Antibody Fv variants against a YwqK family antitoxin

The target is a bacterial YwqK family antitoxin from a toxin-antitoxin system, or possibly one domain of it. Its site is a face of beta strands and adjoining loops, where aromatic side chains lie among acidic and basic ones. All structures and binding effects described here are inferred by computation, and none is measured.

Target sequence: MGAEEFGGDGVHVERHRDGSVRARGPVLDGKPEGYWEWFRLDGTKLRSGHFTDGEPVGEWATYDRQGRLYKTTQR

Starting Fv: VH: QITLKESGPTLVKPTQTLTLTCTVSGFSVSKYSVHWIRQPPGKALEWLGVILLKGGTEYNAAFMSRLTITKDNSKNQVVLTMNNMDPVDTATYYCARLRLLFFALDYWGQGTLVTVSS VL: DIQMTQSPSSLSASVGDRVTITCKASQDIAADLAWYQQKPGKAPKLLIYDAEYLATGVPDRFSGSGYGTDFTFTISSLQPEDIATYFCQQDDGYPYTFGQGTKLEIK

Computed backbone of the complex, before any changes:
């Protein structure tokens, strides 16, 4: 299974193999939209950022394993 | 299920324009960006550029002056055009899809070798 | 452009061995790194994304680690089908750039 198909509009949650949250955020028209968060296996936040119409936009952040802001990237 | 396939000429003479078509199936080019990457024989992969969901493009500055990427959403095709080919442009050319959430090239075409010689 | 320097350039190991390949970025790329496997005459296949997460269908003998500039790819127990060239690739910024590859052979 290789296609990234979202269900209907609304909040999508993708999970690690152990069932913990890997990524979550809104979906609109089959594409990521709005604020998205990514998490490591240990539950710490890895990354956050925004999509508009399926494309990354604005400032994206990554976090260290202590949950502190590590780096920002303009997308 | 998900496939990408590069098609076009395999032999091009110096100074000629190369046109390659990437035909995809199992996903829509309106929902996934498609990248072009090449690999000269025995050398590292080189990223050429991308066409985004809404048709915007980004090109590697090294090729930007002679590179154009376009797409046709209705045909599910992405087209690479590279002007003024030179023998150093001999490489296998790939198209690949970027995974939306995780920014990795998760599906690649089989590649097509383009040889540039007189 | 962000340079990706891979080490070693080639490696020979026995079935069952633990294999380690490293990749260094010329600037901080956080976790924005992928690893690919490429067999002769074939396109690259994604193995690992975000430095440490396995792509769908990839066996768990493959693993990755690292954050910032220094990254490691590991095969915990080498199998005959793992003969290939392995590449890292950064996706922190355009142009995307690749390591030069590590050619892995079985002794």
């Amino acid at each position: 299974m290789g296609a990234e198909e979202f269900g209907g509009d609304g909040v999508h949650v993708e999970r690690h193999r152990d069932g913990s949250v890997r990524a979550r955020g809104p979906v609109l028209d089959g594409k990521p939209e709005g604020y998205w968060e990514w998490f490591r296996l240990d539950g710490t936040k890895l990354r956050s950022g925004h999509f508009t119409d399926g494309e990354p936009v604005g400032e994206w952040a990554t976090y260290d394993r202590q949950g502190r802001l590590y780096k920002t990237t303009q997308r | 299920q998900i496939t990408l396939k590069e098609s076009g000429p395999t032999l091009v003479k110096p100074t000629q324009t190369l046109t390659l078509t990437c035909t995809v199936s199992g996903f829509s080019v309106s929902k996934y960006s498609v990248h072009w990457i090449r690999q000269p024989p025995g050398k590292a992969l080189e990223w050429l550029g991308v066409i985004l969901l809404k048709g915007g493009t980004e090109y590697n500055a090294a090729f930007m002056s002679r590179l154009t990427i376009t797409k046709d959403n209705s045909k599910n095709q992405v087209v690479l055009t590279m002007n003024n080919m030179d023998p150093v442009d001999t490489a296998t050319y790939y198209c690949a899809r970027l995974r939306l959430l995780f920014f990795a090239l998760d599906y690649w075409g089989q590649g097509t070798l383009v040889t540039v010689s007189s | 452009d962000i340079q990706m320097t891979q080490s070693p350039s080639s490696l020979s190991a026995s079935v069952g061995d633990r294999v380690t390949i490293t990749c260094k970025a010329s600037q901080d790329i956080a976790a924005d790194l992928a690893w690919y496997q490429q067999k002769p005459g074939k396109a690259p296949k994604l193995l690992i994304y975000d430095a440490e997460y396995l792509a769908t269908g990839v066996p768990d003998r493959f693993s990755g680690s690292g954050y910032g500039t220094d990254f490691t790819f590991t095969i915990s127990s080498l199998q005959p089908e793992d003969i290939a060239t392995y590449f890292c690739q950064q996706d922190d910024g355009y142009p995307y750039t690749f390591g030069q590859g590590t050619k892995l052979e079985i002794k």

Binder residues carry the prefix H: for the heavy chain or L: for the light chain, and target residues have no prefix. Numbering runs sequentially along each chain.

In the starting design, CDR-H3 lays H:Leu100, H:Leu101, H:Phe102 and H:Phe103 across a patch that includes Phe6, Trp36, Trp38, Phe51 and Trp60. CDR-H2 meets the loop from Asp53 to Glu55, while light-chain carboxylates pair with Arg22, Arg47, Arg65 and Lys71. This design is the first running best. Each variant is made from the running best and compared with it, and its edits carry forward only if it scores above it.

Variant 1 combines H:L53T, H:R99Y and L:D28E, and predicted affinity falls. H:Thr53 adds a hydrogen bond to Glu55 but leaves Gly54. In CDR-H3, H:Tyr99 trades salt bridges to Glu4 and Glu14 for a hydrogen bond to Glu14 and contact with Met1. L:Glu28 still bonds to Tyr70 but loses its backbone bond to Lys71. Each edit gives something up, so none can be singled out.

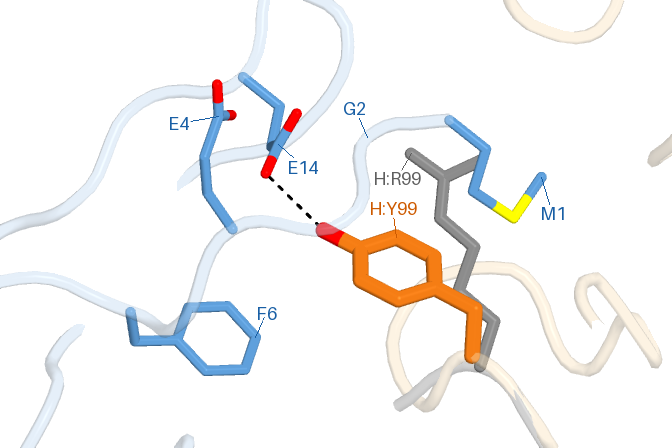
H:R99Y is shown near Met1, Glu4 and Glu14, with the old side chain gray, the new one orange and target residues blue. These views use one predicted model apiece and draw its polar contacts as dashes; a bond that most other predictions lack is treated as absent in the text.

Variant 2, with H:L52N, H:Y107F, L:A30L and L:Y53Q, scores far below the running best. In CDR-L2, L:Gln53 hydrogen-bonds to His16, where the tyrosine rests against both His16 and Arg22. H:Asn52 gains a bond to Glu55, L:Leu30 keeps the alanine's neighbors Thr62 and Tyr70, and H:Phe107 makes no lasting contact. The lost ring or the added bulk in CDR-L1 may be responsible.

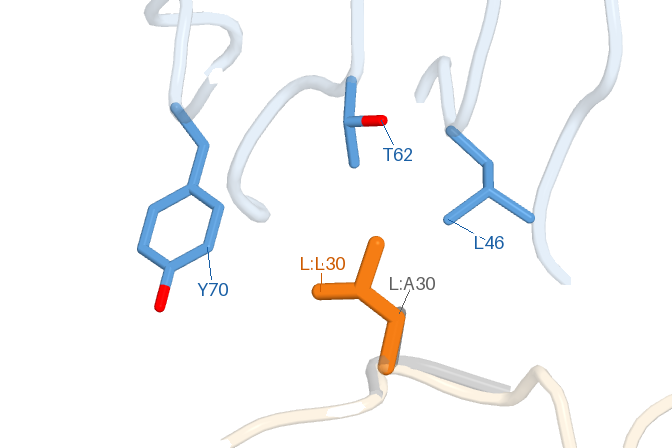
L:A30L is shown beside Thr62 and Tyr70, with the old binder laid onto the new pose.

Variant 3 makes the single edit H:Y32W, and predicted affinity is about unchanged. The larger CDR-H1 ring lies against Glu4, which the tyrosine only grazes. H:Leu52 gains contact with Glu55 while H:Lys31 leaves the target's Lys31, so gains and losses may cancel.

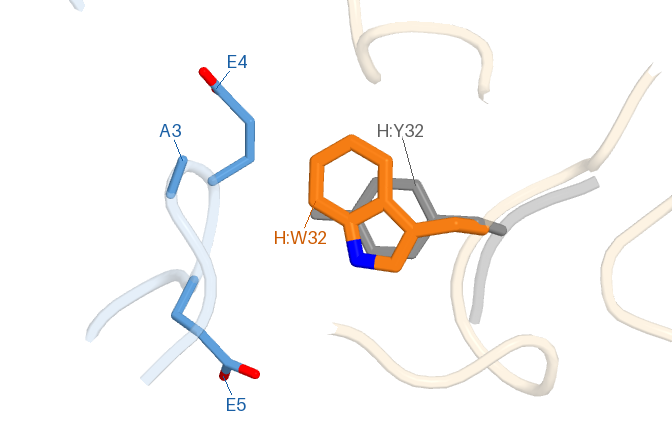
H:Y32W is shown with Ala3, Glu4 and Glu5.

Variant 4 carries H:R97W, L:Y49E and L:Y53R and is predicted to destabilize the complex. The framework residue L:Glu49 forms a salt bridge with Arg22, but L:Arg53 puts a positive charge beside that same arginine, plausibly offsetting it. H:Trp97 loses the bond to the Gly2 backbone, and the CDR-H3 phenylalanines lose contact with Trp38 and Pro56.

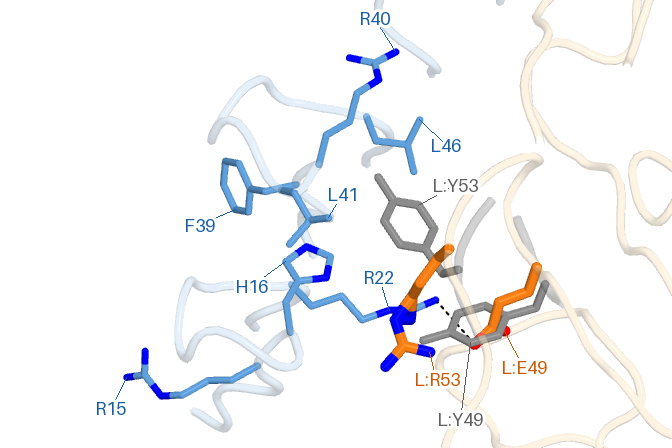
L:Y53R and L:Y49E are shown near His16, Arg22 and Leu41.

With H:L101Y, L:A30E, L:Y53E and L:D92T, variant 5 scores below the running best. The pose shifts, and H:Tyr101 touches Phe51 and Pro56, giving up the leucine's contacts with Phe6, Pro32, Trp36 and Trp38. A larger, more polar side chain may fit that patch poorly. The new glutamates bond to Thr62 and His16, but L:Thr92 forfeits the CDR-L3 salt bridge to Lys71, another possible cost.

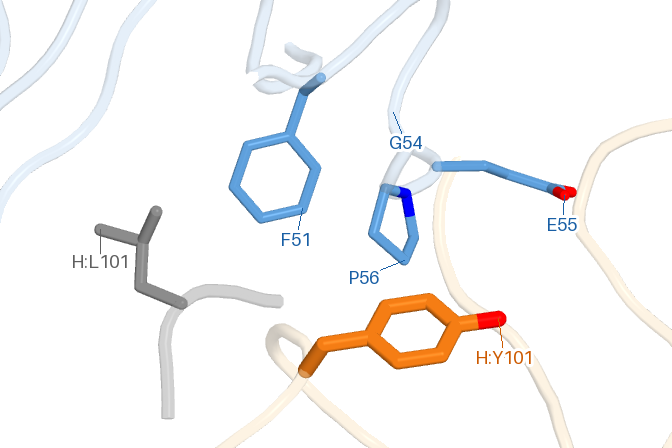
H:L101Y is shown by Phe51 and Pro56, with the old binder laid onto the new pose.

Variant 6 introduces L:A31K in CDR-L1, and predicted affinity falls. The lysine reaches Leu46, which the alanine hardly meets, but the salt bridges from L:Asp50 to Arg22, L:Glu52 to Arg65 and H:Lys54 to Asp53 disappear. A positive charge facing this basic region probably disturbs more than the added contact repays.

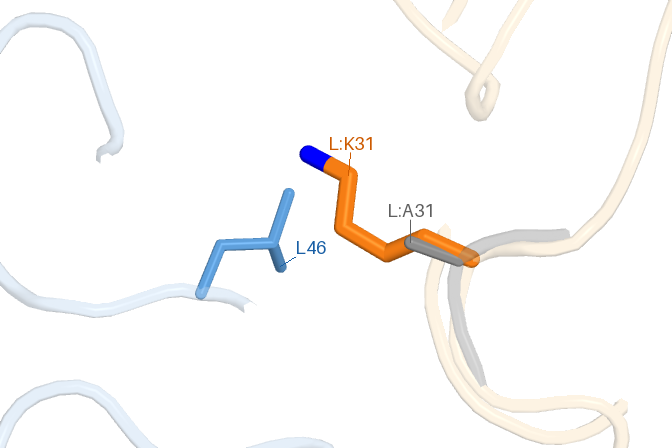
L:A31K is shown next to Leu46.

Variant 7 brings together H:Y32K, H:L100H, L:A30L and L:D92M, and predicted affinity falls sharply. The binder cannot be placed reliably, so its new contacts are unknown. The edits remove a leucine that touches Phe6 and Pro32 and an aspartate that pairs with Lys71, and either loss could contribute.

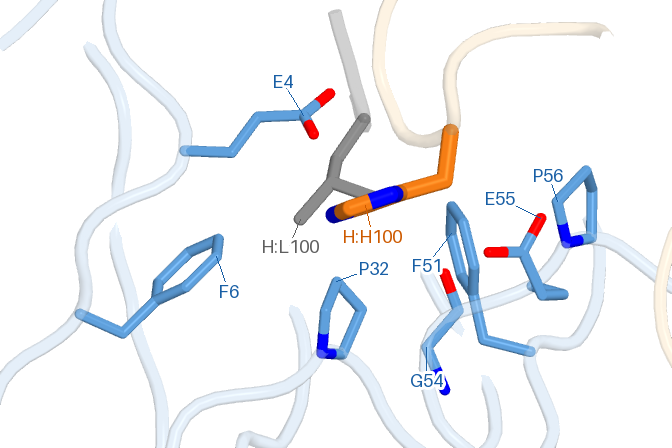
H:L100H is shown with Phe6, Pro32 and Phe51.

H:L53W, the only edit in variant 8, is predicted to destabilize the complex. The tryptophan spreads over Lys31 and the loop from Asp53 to Glu55, hydrogen-bonding to Gly54 and Glu55. Meanwhile H:Leu101 loses contact with Pro32 and Phe51. Extra bulk in CDR-H2 seems to come at the expense of how CDR-H3 sits.

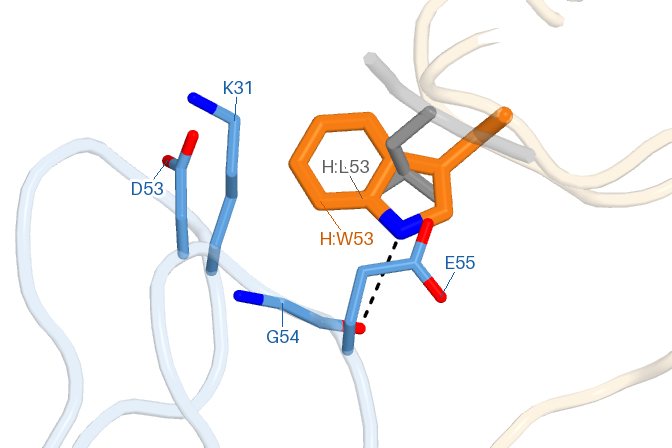
H:L53W is shown with Lys31, Asp53, Gly54 and Glu55.

Variant 9 contains L:I29Q, L:A30E and L:E52S and scores far below the running best. L:Glu30 gains a salt bridge to Arg40, and L:Gln29 stays at the margin of the interface. L:Ser52 loses the bridge to Arg65, while the framework residue L:Tyr67 lets go of Tyr63 and Tyr70. The new charge pair apparently cannot make up for these losses.

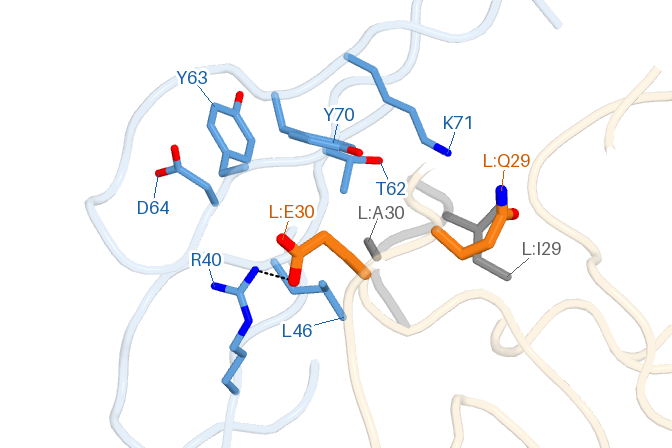
L:A30E and L:I29Q are shown near Arg40, Thr62 and Tyr70, with the old binder laid onto the new pose.

In variant 10 the edit is H:L53I, and predicted affinity rises. Like leucine, isoleucine lies against Gly54 and Glu55 and keeps the backbone hydrogen bond to Glu55. The contacts do not explain the gain, though a beta-branched side chain of the same size may fit better or steady the loop. This becomes the running best.

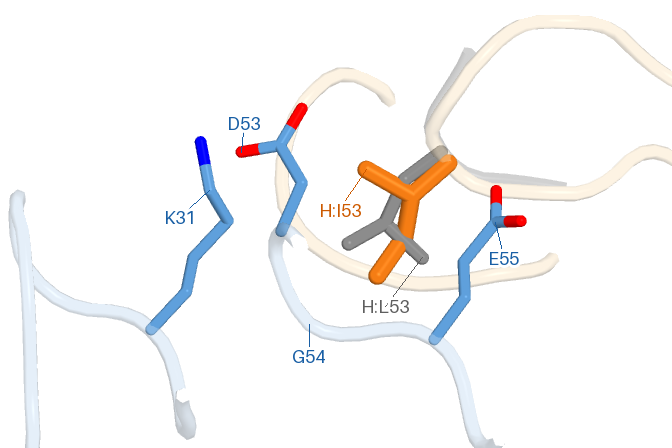
H:L53I is shown beside Gly54 and Glu55.

Variant 11, H:Y32H, scores about level with the running best. In the current model the tyrosine touches Ala3 and bonds to the Glu4 backbone, whereas histidine holds no steady contact. Together with the tryptophan variant, this suggests that the choice of ring matters little here. H:Tyr32 stays.

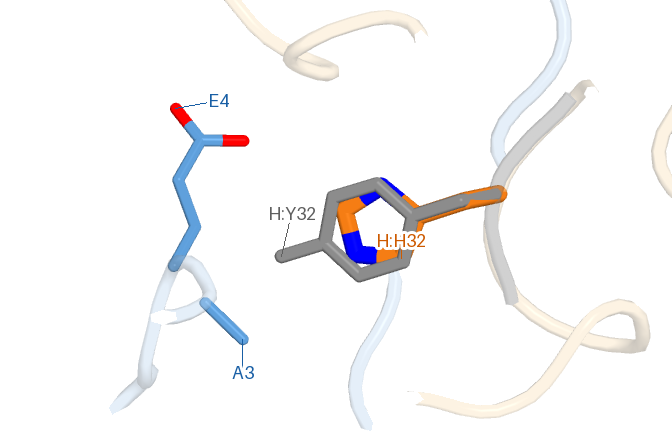
H:Y32H is shown near Ala3 and Glu4.

Variant 12 makes H:R97Y at the base of CDR-H3 and is predicted to stabilize the complex. The arginine now only skims Ala3 and Glu4, while the tyrosine rests on Ala3 and bonds to the Glu4 backbone. A closer fit to the target's N-terminal segment may outweigh the loss of the H:Arg99 salt bridge to Glu4 and of some leucine contacts with Phe6 and Pro32. The edit carries forward.

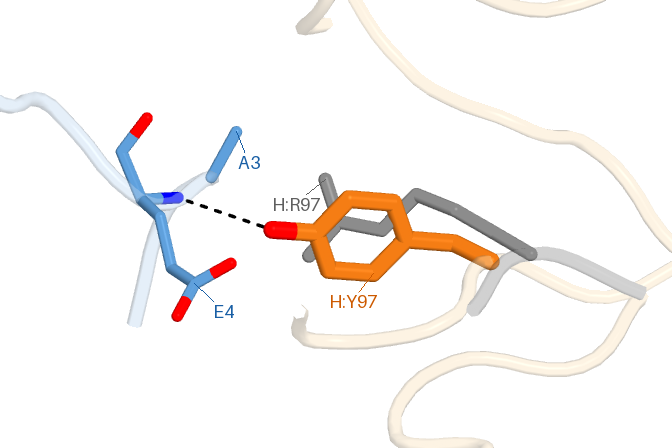
H:R97Y is shown with Ala3 and Glu4.

Variant 13 combines H:L100H, H:L101Q and L:L54K, and predicted affinity falls. In a shifted pose, H:His100 and H:Gln101 turn to Arg22 and Arg47, abandoning the leucines' contacts with Phe6, Pro32, Trp36, Trp38 and Phe51. H:Phe102 takes over at Trp38, and L:Lys54 touches Arg17 as the leucine does. The likeliest reading is that these polar side chains cover the aromatic patch poorly.

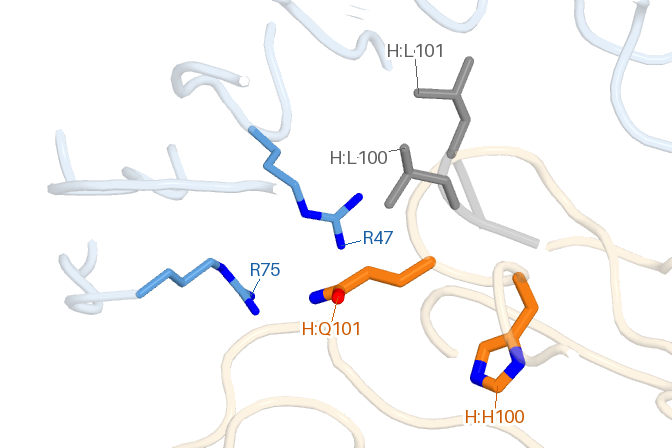
H:L101Q and H:L100H are shown with Arg47 and Arg75, with the old binder laid onto the new pose.

With H:F102K, L:D32Y, L:A55N and L:D91A, variant 14 scores above the running best. In CDR-L1, L:Tyr32 replaces a salt bridge to Arg47 with hydrogen bonds to Arg47 and Arg75, and lies against Arg47 and Thr62. Tyrosine can offer arginine both a flat face and a polar partner, which may account for the gain, although no variant isolates it. H:Lys102 largely withdraws from Arg22, L:Asn55 keeps a backbone bond to Arg17, and L:Ala91 remains marginal. All four edits carry forward.

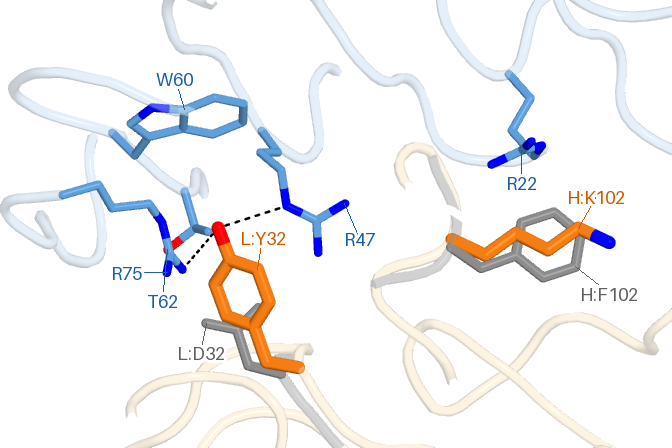
L:D32Y and H:F102K are shown among Arg22, Arg47, Thr62 and Arg75.

Variant 15 carries H:R99N, H:L100R and L:Y53R, and predicted affinity holds roughly steady. H:Arg100 loses Phe6 but keeps Pro32 and Phe51, presumably through its aliphatic stem, and adds a salt bridge to Glu4. H:Asn99 touches Glu4 instead of Glu5, and L:Arg53 keeps Leu41 but leaves His16. The exchanges appear to balance, and the running best stands.

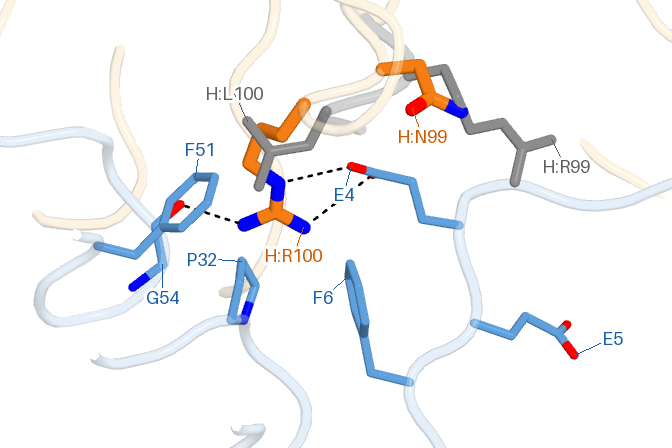
H:L100R and H:R99N are shown near Glu4, Pro32 and Phe51.

Variant 16, made of H:I53P, H:L100I, L:D50N and L:D92R, is predicted to destabilize the complex greatly. The pose shifts, and H:Pro53, which has no amide hydrogen, loses the backbone bond to Glu55. H:Ile100 keeps Pro32 and Phe51 but leaves Glu5 and Phe6. L:Asn50 reduces the Arg47 salt bridge to a hydrogen bond, and L:Arg92 gives up Lys71 and Thr73. Weakening anchors on both chains at once could explain the size of the drop.

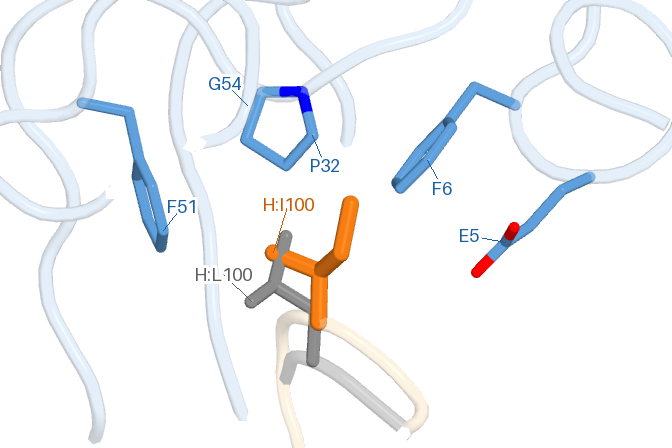
H:L100I is shown with Phe6, Pro32 and Phe51.

Variant 17 makes H:Y97R, H:R99Y and H:L100V, and predicted affinity rises. H:Tyr99 leaves Glu5 to lie against Phe6 and Glu14, hydrogen-bonding to the latter, while the smaller H:Val100 keeps Phe51 and trades Phe6 and Pro32 for Pro56. The restored H:Arg97 loses the tyrosine's bond to Glu5. H:R99Y also appears in the lower-scoring variant 1, so its value may depend on its company, with valine perhaps making room at Phe6. The three edits are kept.

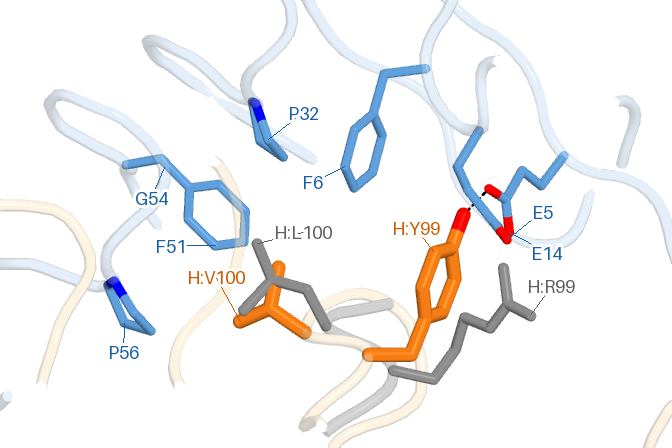
H:L100V and H:R99Y are shown with Phe6, Glu14, Phe51 and Pro56.

Variant 17 is the best design overall, scoring far above the start with a confidently modelled interface. Its net edits are H:L53I, H:R99Y, H:L100V, H:F102K, L:D32Y, L:A55N and L:D91A.

Final Fv: VH: QITLKESGPTLVKPTQTLTLTCTVSGFSVSKYSVHWIRQPPGKALEWLGVILIKGGTEYNAAFMSRLTITKDNSKNQVVLTMNNMDPVDTATYYCARLYVLKFALDYWGQGTLVTVSS VL: DIQMTQSPSSLSASVGDRVTITCKASQDIAAYLAWYQQKPGKAPKLLIYDAEYLNTGVPDRFSGSGYGTDFTFTISSLQPEDIATYFCQQADGYPYTFGQGTKLEIK

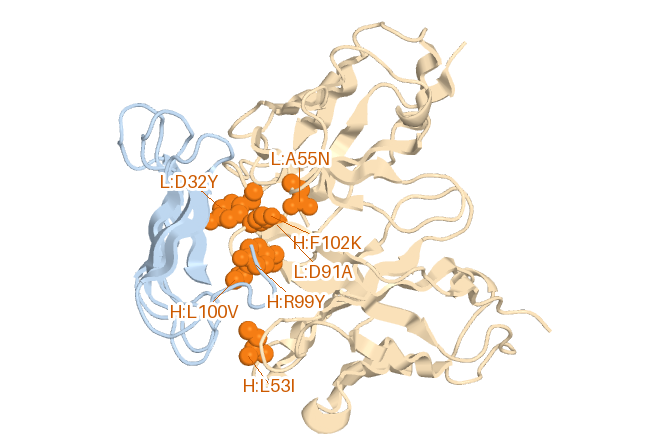
The whole final complex is shown with the target pale blue, the binder pale orange and the side chains that differ from the start as orange spheres.

Against this target, the predictions favor a largely hydrophobic CDR-H3 over the aromatic patch. H:Leu101 sits among Phe6, Trp36, Trp38 and Phe51, with H:Phe103 on Trp38, Arg47 and Trp60, and with H:Tyr99 and a compact H:Val100 alongside. In CDR-H2 they favor a medium-sized branched side chain, H:Ile53, that preserves the backbone bond to Glu55. On the light chain they favor carboxylates facing basic residues: L:Asp50 at Arg47, L:Glu52 at Arg65 and L:Asp92 at Lys71. Tyrosines complete that surface, with L:Tyr32 at Arg47 and Arg75, L:Tyr49 at Arg22, L:Tyr53 at His16 and L:Tyr67 at Tyr70.

The predictions tolerate other rings in place of H:Tyr32, but single edits argue against tryptophan at H:53 and lysine at L:31. With less certainty, because the edits come in groups, they also disfavor tyrosine or glutamine at H:101, histidine at H:100, proline at H:53, larger residues in place of L:Ala30, and removal of the acids at L:50, L:52 and L:92.